# A nanobody against an antibiotic biosynthesis monooxygenase

The target was an antibiotic biosynthesis monooxygenase from Alphaproteobacteria.

Target sequence: MPFAITVDFELAEGAREEFLKLVKANAAASVRDEPGCSRFDVLTPRGVGGGGDRVFLYEIYDDRTAFEAHLRTPHFADFDSATRPLVRRKTVVEFDVSEGGAP

Starting nanobody, numbered sequentially: QVQLVESGGGLVQPGGSLRLSCVDSRSIVSNSPLNWYRQAPGKERELVAALALSGLTDYADSVKGRFTISRDNAKNTVYLQMRDLKPEDTAVYYCNLYDLAAQKRSPWGQGTQVTVSS

A model of the two together, with the target as the first chain:
């Protein structure tokens, strides 16, 4: 069963541009270099009240073992250490995927 | 490839101060997020201070209020100003940056030794 992760980042003021560069590098490396990572979306809220200081991630892994392997990668470690001053709050939620969308 | 050089360590009495410097061979210190780490004998390397490209900072709880990370772009140097040093601050100190163009962290340098003893 696919294993999904959502991450909700609340960013420090002025951190958005730098954070997006770093998280996009981590996203690209995750899909490119991790056989167990099939999806890594970087989402920014649309509309009023949430745009500038919030970033949301949607990640799909083969299983929990694949997610744990992701946490041990060099690209995750690099991202995590470089973004530490940029993040005020990080909320991670785990999901089982009960119904997937097309392709 | 980026090579970072740490300097400014030494022997100091408790309560003393030191300023560590981090410079690079490629002059990318001014355009990269940069962290200071330390490693005491028999312990794992730990994050001490972090400096984002935007100028935002974060510190380990054990050094908050005593250590200050800063960047001098004109000199292409990042500093760690350490005040009110304690014996538990004794360690080899390393700087390390995230190279945005290469999308990876720099190699570890040799570090600089800080020894705080009465």
């Amino acid at each position: 069963m696919p294993f999904a992760i959502t991450v909700d980042f609340e960013l420090a003021e002025g951190a958005r541009e730098e954070f997006l560069k770093l998280v996009k590098a981590n996203a690209a490396a995750s899909v490119r270099d991790e056989p167990g990572c099939s999806r890594f979306d970087v989402l920014t809220p649309r509309g009023v009240g949430g745009g500038g200081d919030r970033v949301f991630l949607y990640e799909i892994y083969d299983d929990r073992t694949a997610f744990e392997a992701h946490l041990r990668t060099p690209h995750f470690a690099d991202f995590d250490s470089a973004t530490r001053p940029l993040v005020r709050r990080k909320t991670v939620v785990e999901f089982d995927v009960s119904e997937g969308g097309a392709p | 490839q980026v090579q970072l050089v740490e300097s400014g360590g030494g022997l100091v009495q408790p309560g003393g101060s030191l300023r560590l410097s981090c410079v690079d061979s490629r002059s990318i210190v001014s355009n990269s997020p940069l962290n200071w780490y330390r490693q005491a004998p028999g312990k794992e390397r730990e994050l001490v201070a972090a400096l984002a490209l935007s100028g935002l900072t974060d510190y380990a709880d054990s050094v908050k209020g005593r250590f200050t990370i800063s960047r001098d772009n004109a000199k292409n140097t990042v500093y760690l100003q350490m005040r009110d040093l304690k014996p538990e601050d004794t360690a080899v100190y390393y700087c390390n940056l995230y190279d945005l163009a290469a999308q990876k962290r720099s190699p570890w340098g040799q570090g600089t030794q800080v020894t705080v003893s009465s």

All structures and effects on binding were computed, and none was tested experimentally.

## The loops facing target residues 78–86

When N35R/Y98H was applied, predicted binding weakened sharply. In CDR1, N35 had hydrogen-bonded to the backbone of target S81, while Y98 in CDR3 had rested against target L22, D78 and A82. The mutant had no reliable pose. Arginine may have been too long, or histidine too small and polar to replace tyrosine.

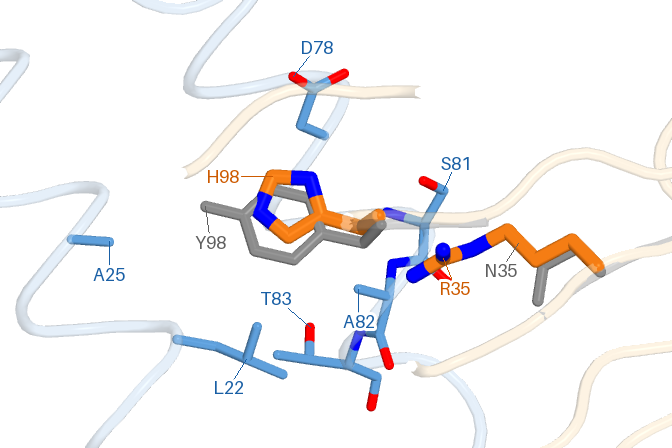
N35R/Y98H overlaid on the earlier pose near target L22, D78, S81 and A82, with old side chains gray, new ones orange and target residues blue. Only one of the repeated predictions is pictured each time, with dashes for its possible hydrogen bonds; the discussion ignores those that don't recur across predictions.

Once P33L/D58L was in the sequence, predicted affinity was far lower. P33 in CDR1 had touched target A82, and D58 in CDR2 had lain against target P85 and formed a salt bridge with R84. No dependable pose remained, but replacing proline may have loosened CDR1 or crowded the small alanine opposite.

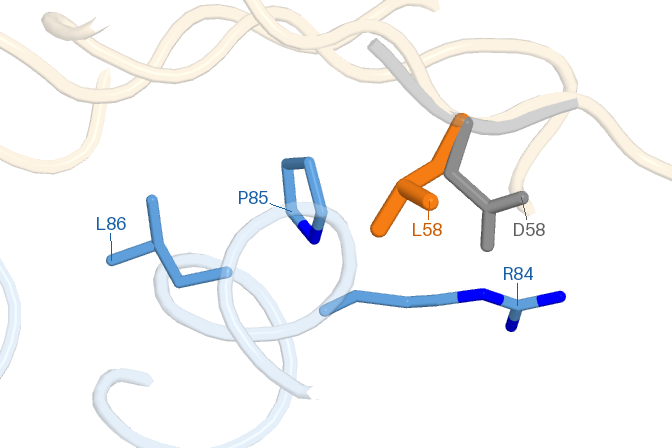
D58L overlaid on the earlier pose beside target R84, P85 and L86.

For T57W/R105N, expected binding was much weaker than that of the best design so far, with no settled pose. T57 in CDR2 had only grazed target P85, whereas R105 in CDR3 had held target D78 through packing, a backbone hydrogen bond and a salt bridge. Neutral asparagine could not supply that charge pairing.

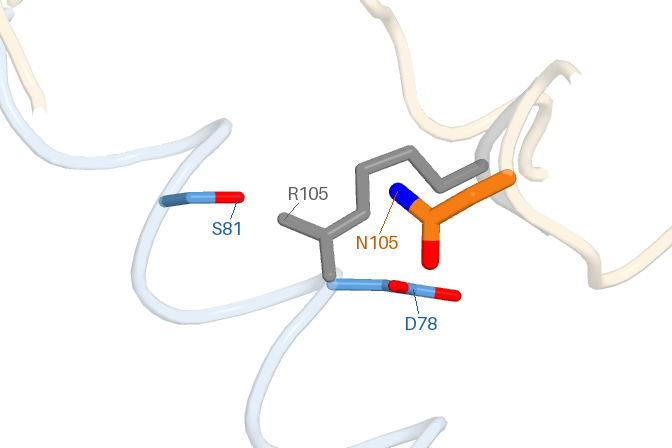
R105N overlaid on the earlier pose near target D78 and S81.

With L56I/Y98I, modeled binding weakened greatly, and the placement became uncertain. L56 in CDR2 had nestled among target A12, A15, P85 and L86. Isoleucine kept the hydrophobic character there, but at position 98 it removed a broad aromatic face, plausibly the costlier change.

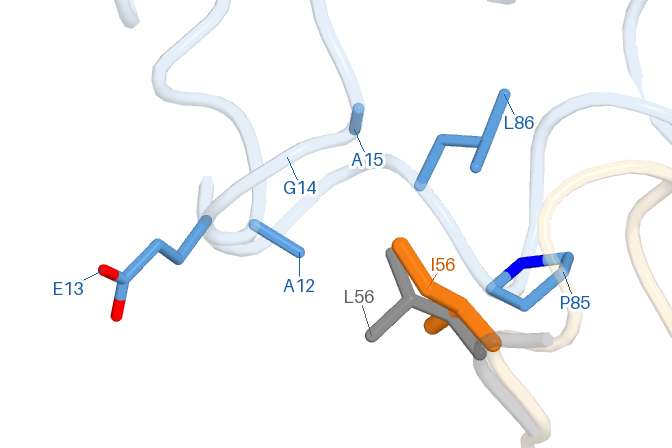
L56I near target A12, A15, P85 and L86.

T57L/R105F lowered predicted affinity steeply and gave no trustworthy pose. Phenylalanine offered bulk but no positive charge for target D78, a likely mismatch, although the leucine at position 57 may also have mattered.

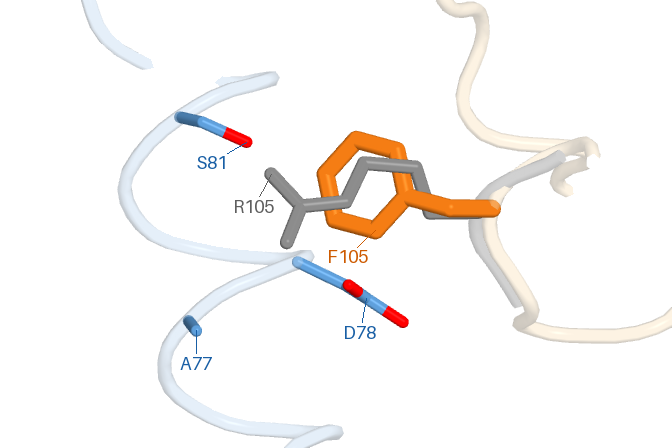
R105F overlaid on the earlier pose near target A77, D78 and S81.

The T57L/Q103G mutant was expected to bind far more weakly and could not be placed reliably. Q103 in CDR3 had leaned on target A25. Glycine removed that side chain and may have made the loop more flexible, though T57L again clouded the interpretation.

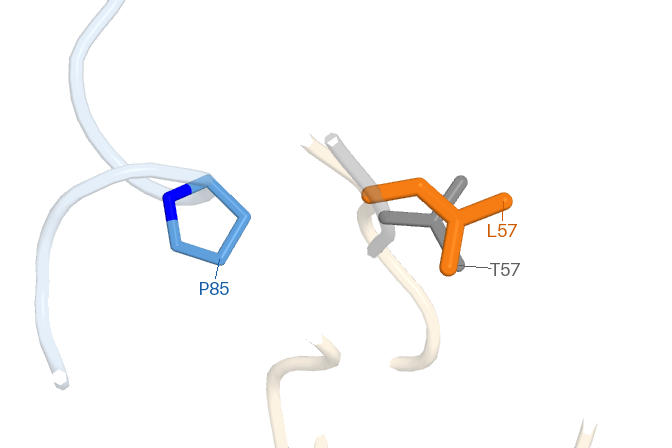
T57L beside target P85.

When L100D/R105E was applied, predicted binding weakened and the pose became doubtful. L100 in CDR3 had made a hydrophobic contact with target L22. The edits put acids where a nonpolar neighbor and the acidic target D78 had been, so desolvation and repulsion were both plausible costs.

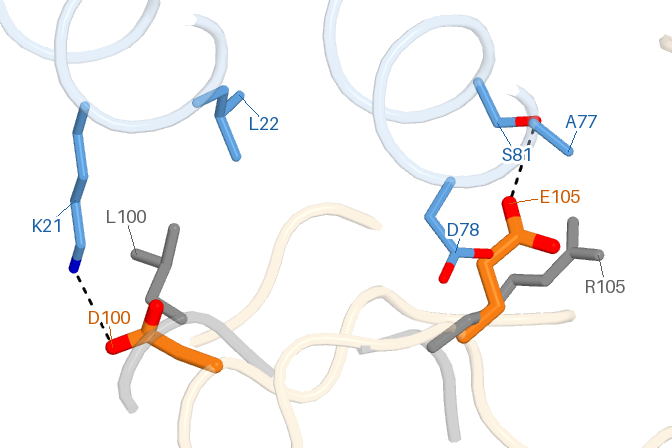
L100D/R105E near target K21, L22 and D78.

## CDR2, its neighbors and the surface around target E18 and P85

Once A52I/S54T was present, computed affinity was much lower, with no credible pose. In CDR2, A52 had fitted against target P85 and L86, and S54 had hydrogen-bonded to target E18 through both backbone and side chain. Both replacements branch close to the backbone and may have needed more room than this turn allowed.

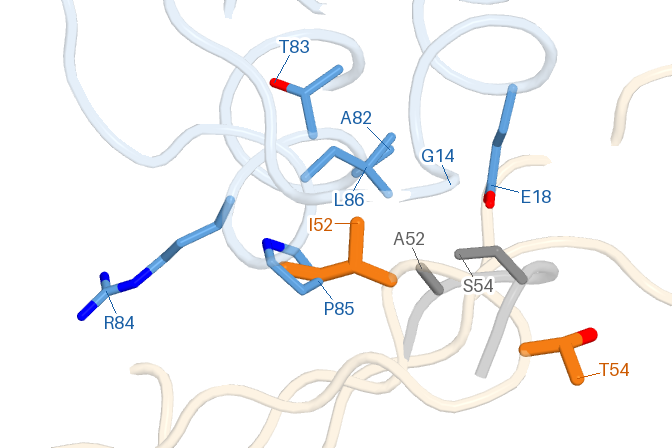
A52I/S54T overlaid on the earlier pose near target E18, P85 and L86.

For L53I/L56I, we would expect weaker binding than for the best design so far. I53 in CDR2 retained leucine's packing and backbone hydrogen bond with target E18, and I56 kept the same neighbors. Binder P33 gained contact with target L22, while binder A52 lost target P85. The altered branching may have shifted the loop's fit.

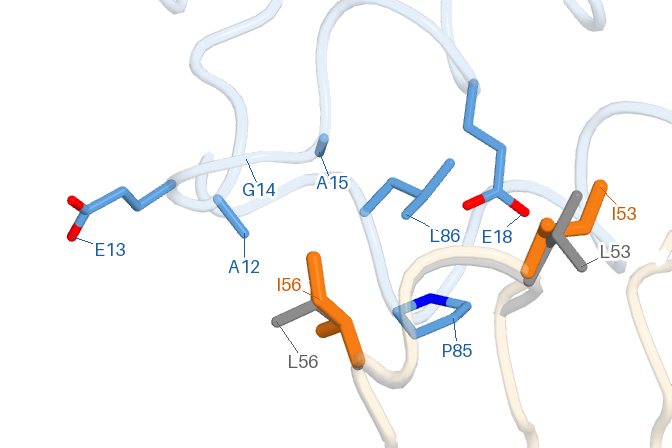
L53I/L56I near target A12, A15, E18, P85 and L86.

With P33L/A52T, predicted binding weakened markedly, leaving no reliable pose. Both edits enlarged compact residues that had sat against target A82, P85 and L86, again suggesting limited space.

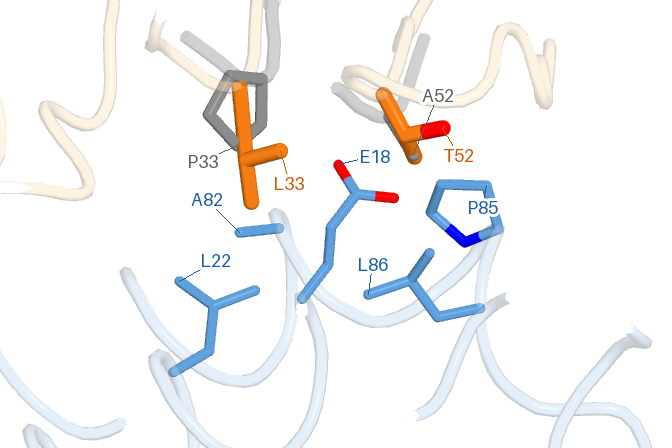
P33L/A52T near target A82, P85 and L86.

L56Y/T57I brought a large drop in predicted affinity and an uncertain placement. Tyrosine's rigid ring may have fitted poorly among the nonpolar target residues around L56, but the neighboring isoleucine could also have disturbed CDR2.

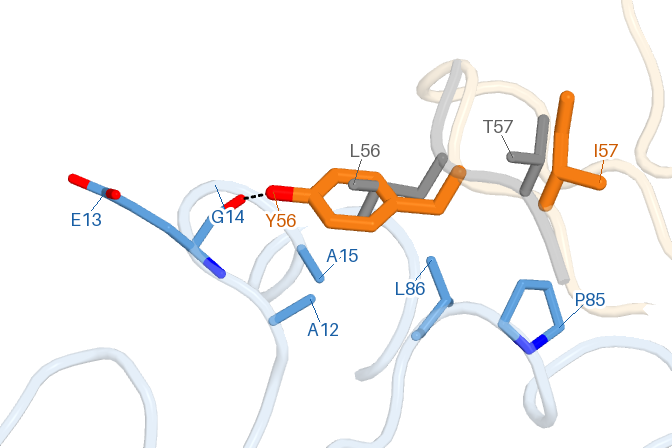
L56Y/T57I near target A12, A15, P85 and L86.

The P33D/A50P mutant was expected to bind much more weakly and had no dependable pose. A50 in CDR2 had touched target P85. Proline there removed a backbone hydrogen-bond donor and may have distorted the strand, while aspartate introduced charge where P33 had met target A82.

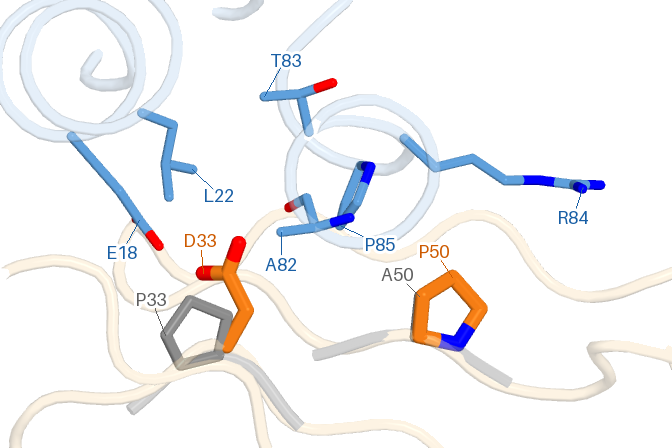
P33D/A50P overlaid on the earlier pose near target L22, A82 and P85.

When L56M/T57E was applied, modeled binding weakened severely, without a convincing pose. Methionine was nonpolar but more flexible than leucine, and glutamate added charge near target P85. Either might have unsettled the loop.

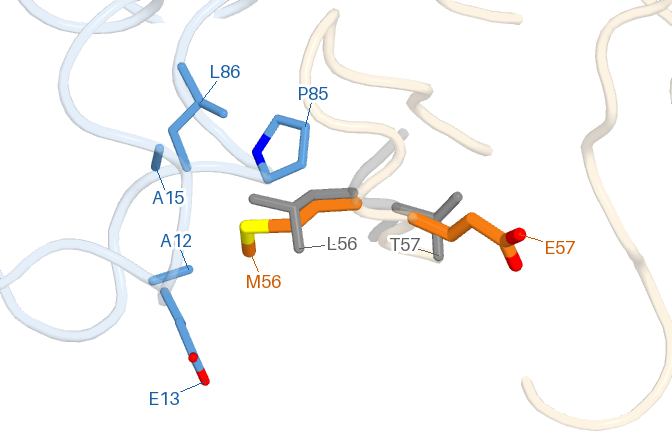
L56M/T57E overlaid on the earlier pose near target A12, A15, P85 and L86.

Once L34A/S54A was in the sequence, predicted affinity was higher, and this mutant became the best design so far. Position 34 in CDR1 made no steady target contact before or after. A54 gave up serine's side-chain hydrogen bond to target E18 but kept the backbone one, and binder N35 switched from the backbone of target S81 to its side chain. These contacts did not clearly explain the gain, which may have come from a subtle resettling of the loops.

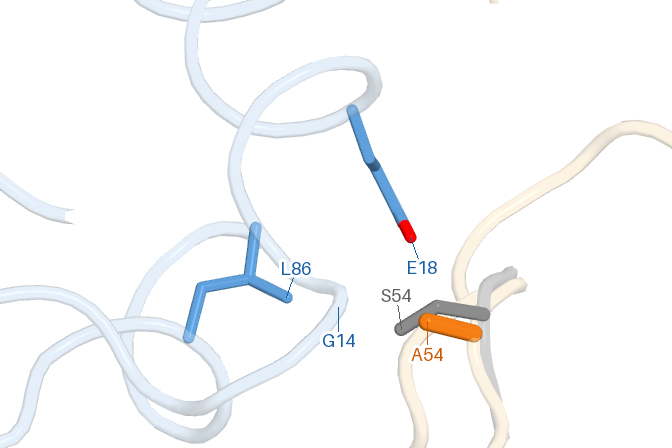
S54A near target G14, E18 and L86.

## Contacts with target D78 and the R84–L86 patch

For L100Y/R105N, made on the L34A/S54A background, expected binding was weaker than that of the best design so far. Y100 reached target K21 as well as L22, and binder Y98 gained contact with target A82. R105 had formed a salt bridge with target D78 and, in this background, a hydrogen bond to S81. N105 touched and hydrogen-bonded to D78 but made neither of those interactions, and binder N35 also lost its bond to S81. The added packing apparently did not compensate.

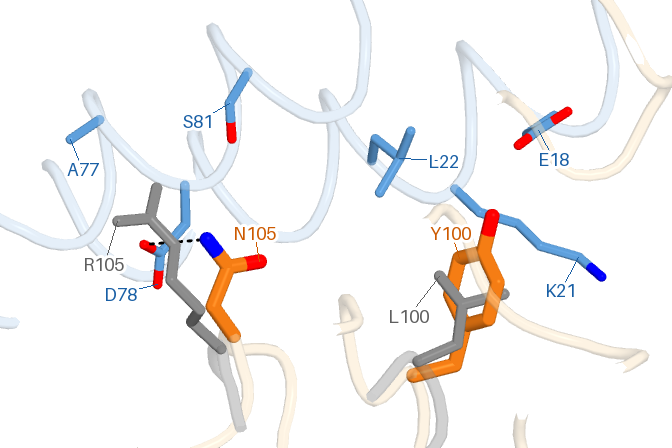
L100Y/R105N near target K21, L22, D78 and S81.

With A54H/R105N, predicted binding weakened greatly. N105 again exchanged the salt bridge for hydrogen bonds to target D78, with the same changes at binder N35 and Y98. H54 bonded to target E18 through its side chain instead of its backbone, and binder L100 lost target L22. The steeper decline suggested that histidine fitted poorly, although the absence of L100Y also distinguished this mutant from the previous one.

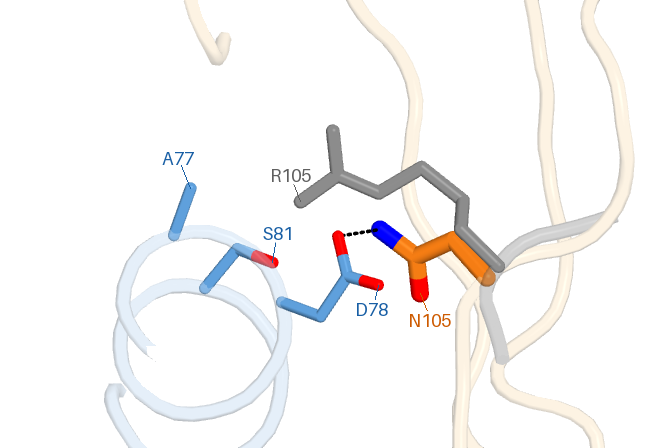
R105N near target A77, D78 and S81.

A34L/A52T left predicted affinity far lower. The restored L34 made no steady target contact, and T52 touched target P85 and L86 just as alanine had, so the contacts did not explain the loss. Reversing L34A, crowding position 52, or both could have been responsible.

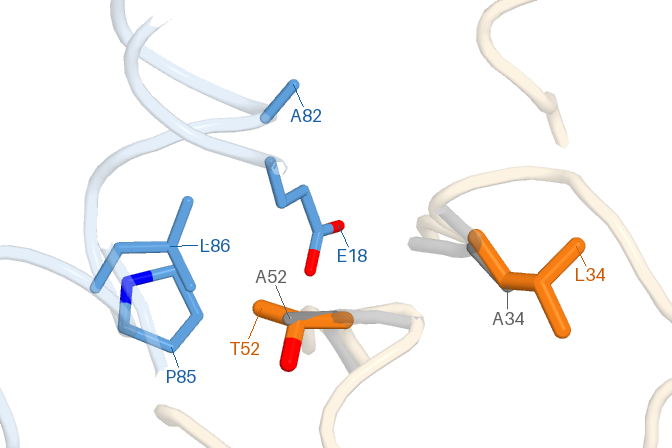
A34L/A52T near target A82, P85 and L86.

The P33R/R105A mutant was expected to bind much more weakly and lacked a reliable pose. A long, charged side chain replaced the proline facing target A82, while alanine could provide neither the salt bridge to target D78 nor the hydrogen bond to S81.

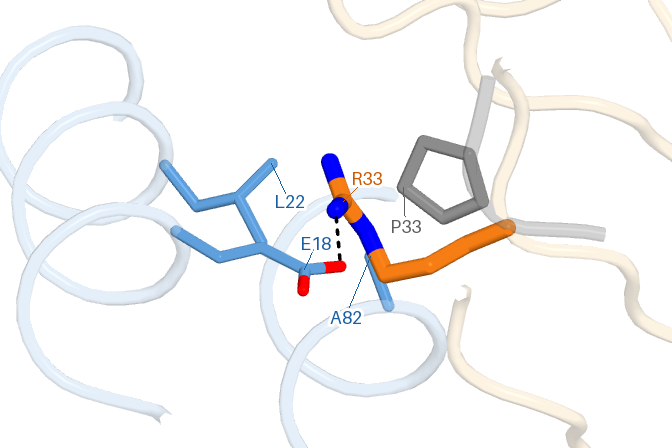
P33R near target E18, L22 and A82.

When D58Y/S106A was applied, predicted binding strengthened, and both edits were kept. Y58 still lay against target R84 and P85, though the salt bridge was gone, and binder L56 gained contact with target A15. An aromatic ring can cover proline and the long arm of arginine, which may have outweighed the lost charge pair. Position 106 in CDR3 made no steady target contact in either form, but an indirect contribution could not be excluded.

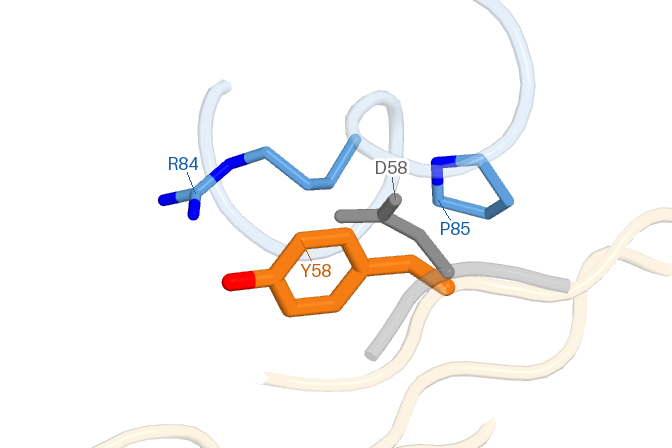
D58Y beside target R84 and P85.

## The whole interface

The best design overall carried L34A/S54A/D58Y/S106A. It was predicted to bind far better than the starting nanobody, with moderate confidence in the modeled interface.

Final sequence: QVQLVESGGGLVQPGGSLRLSCVDSRSIVSNSPANWYRQAPGKERELVAALALAGLTYYADSVKGRFTISRDNAKNTVYLQMRDLKPEDTAVYYCNLYDLAAQKRAPWGQGTQVTVSS

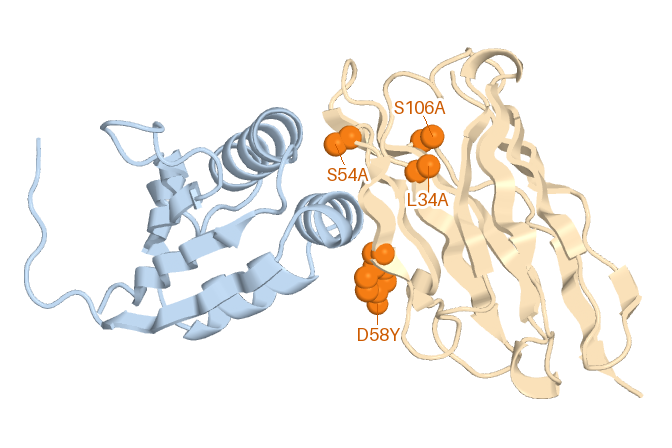
The final complex, with the target pale blue, the binder pale orange and the side chains that differ from the start as orange spheres.

Because every mutant carried paired edits, the preferences of single positions remained inferences. The predictions favored a close, largely nonpolar fit around target P85 and L86, with small alanines at binder positions 50 and 52, leucine at 56 and tyrosine at 58. The backbones of binder L53 and A54 held target E18, and position 54 needed no polar side chain.

Binder P33, Y98 and L100 covered target L22 with compact, aromatic and aliphatic side chains, respectively, and binder Q103 rested on target A25. From the framework, Y37 hydrogen-bonded to target S81, and L47 touched target S81 and R84. Binder R105 supplied a positive charge for target D78, and every mutant that replaced it was predicted to bind more weakly, whereas the salt bridge to target R84 was dispensable.

The predictions argued against enlarging binder positions 33, 52 or 54, replacing L56, T57 or Y98, and putting neutral or acidic residues at 105. They favored keeping CDR2 compact, its backbone bonded to target E18, and an arginine opposite target D78.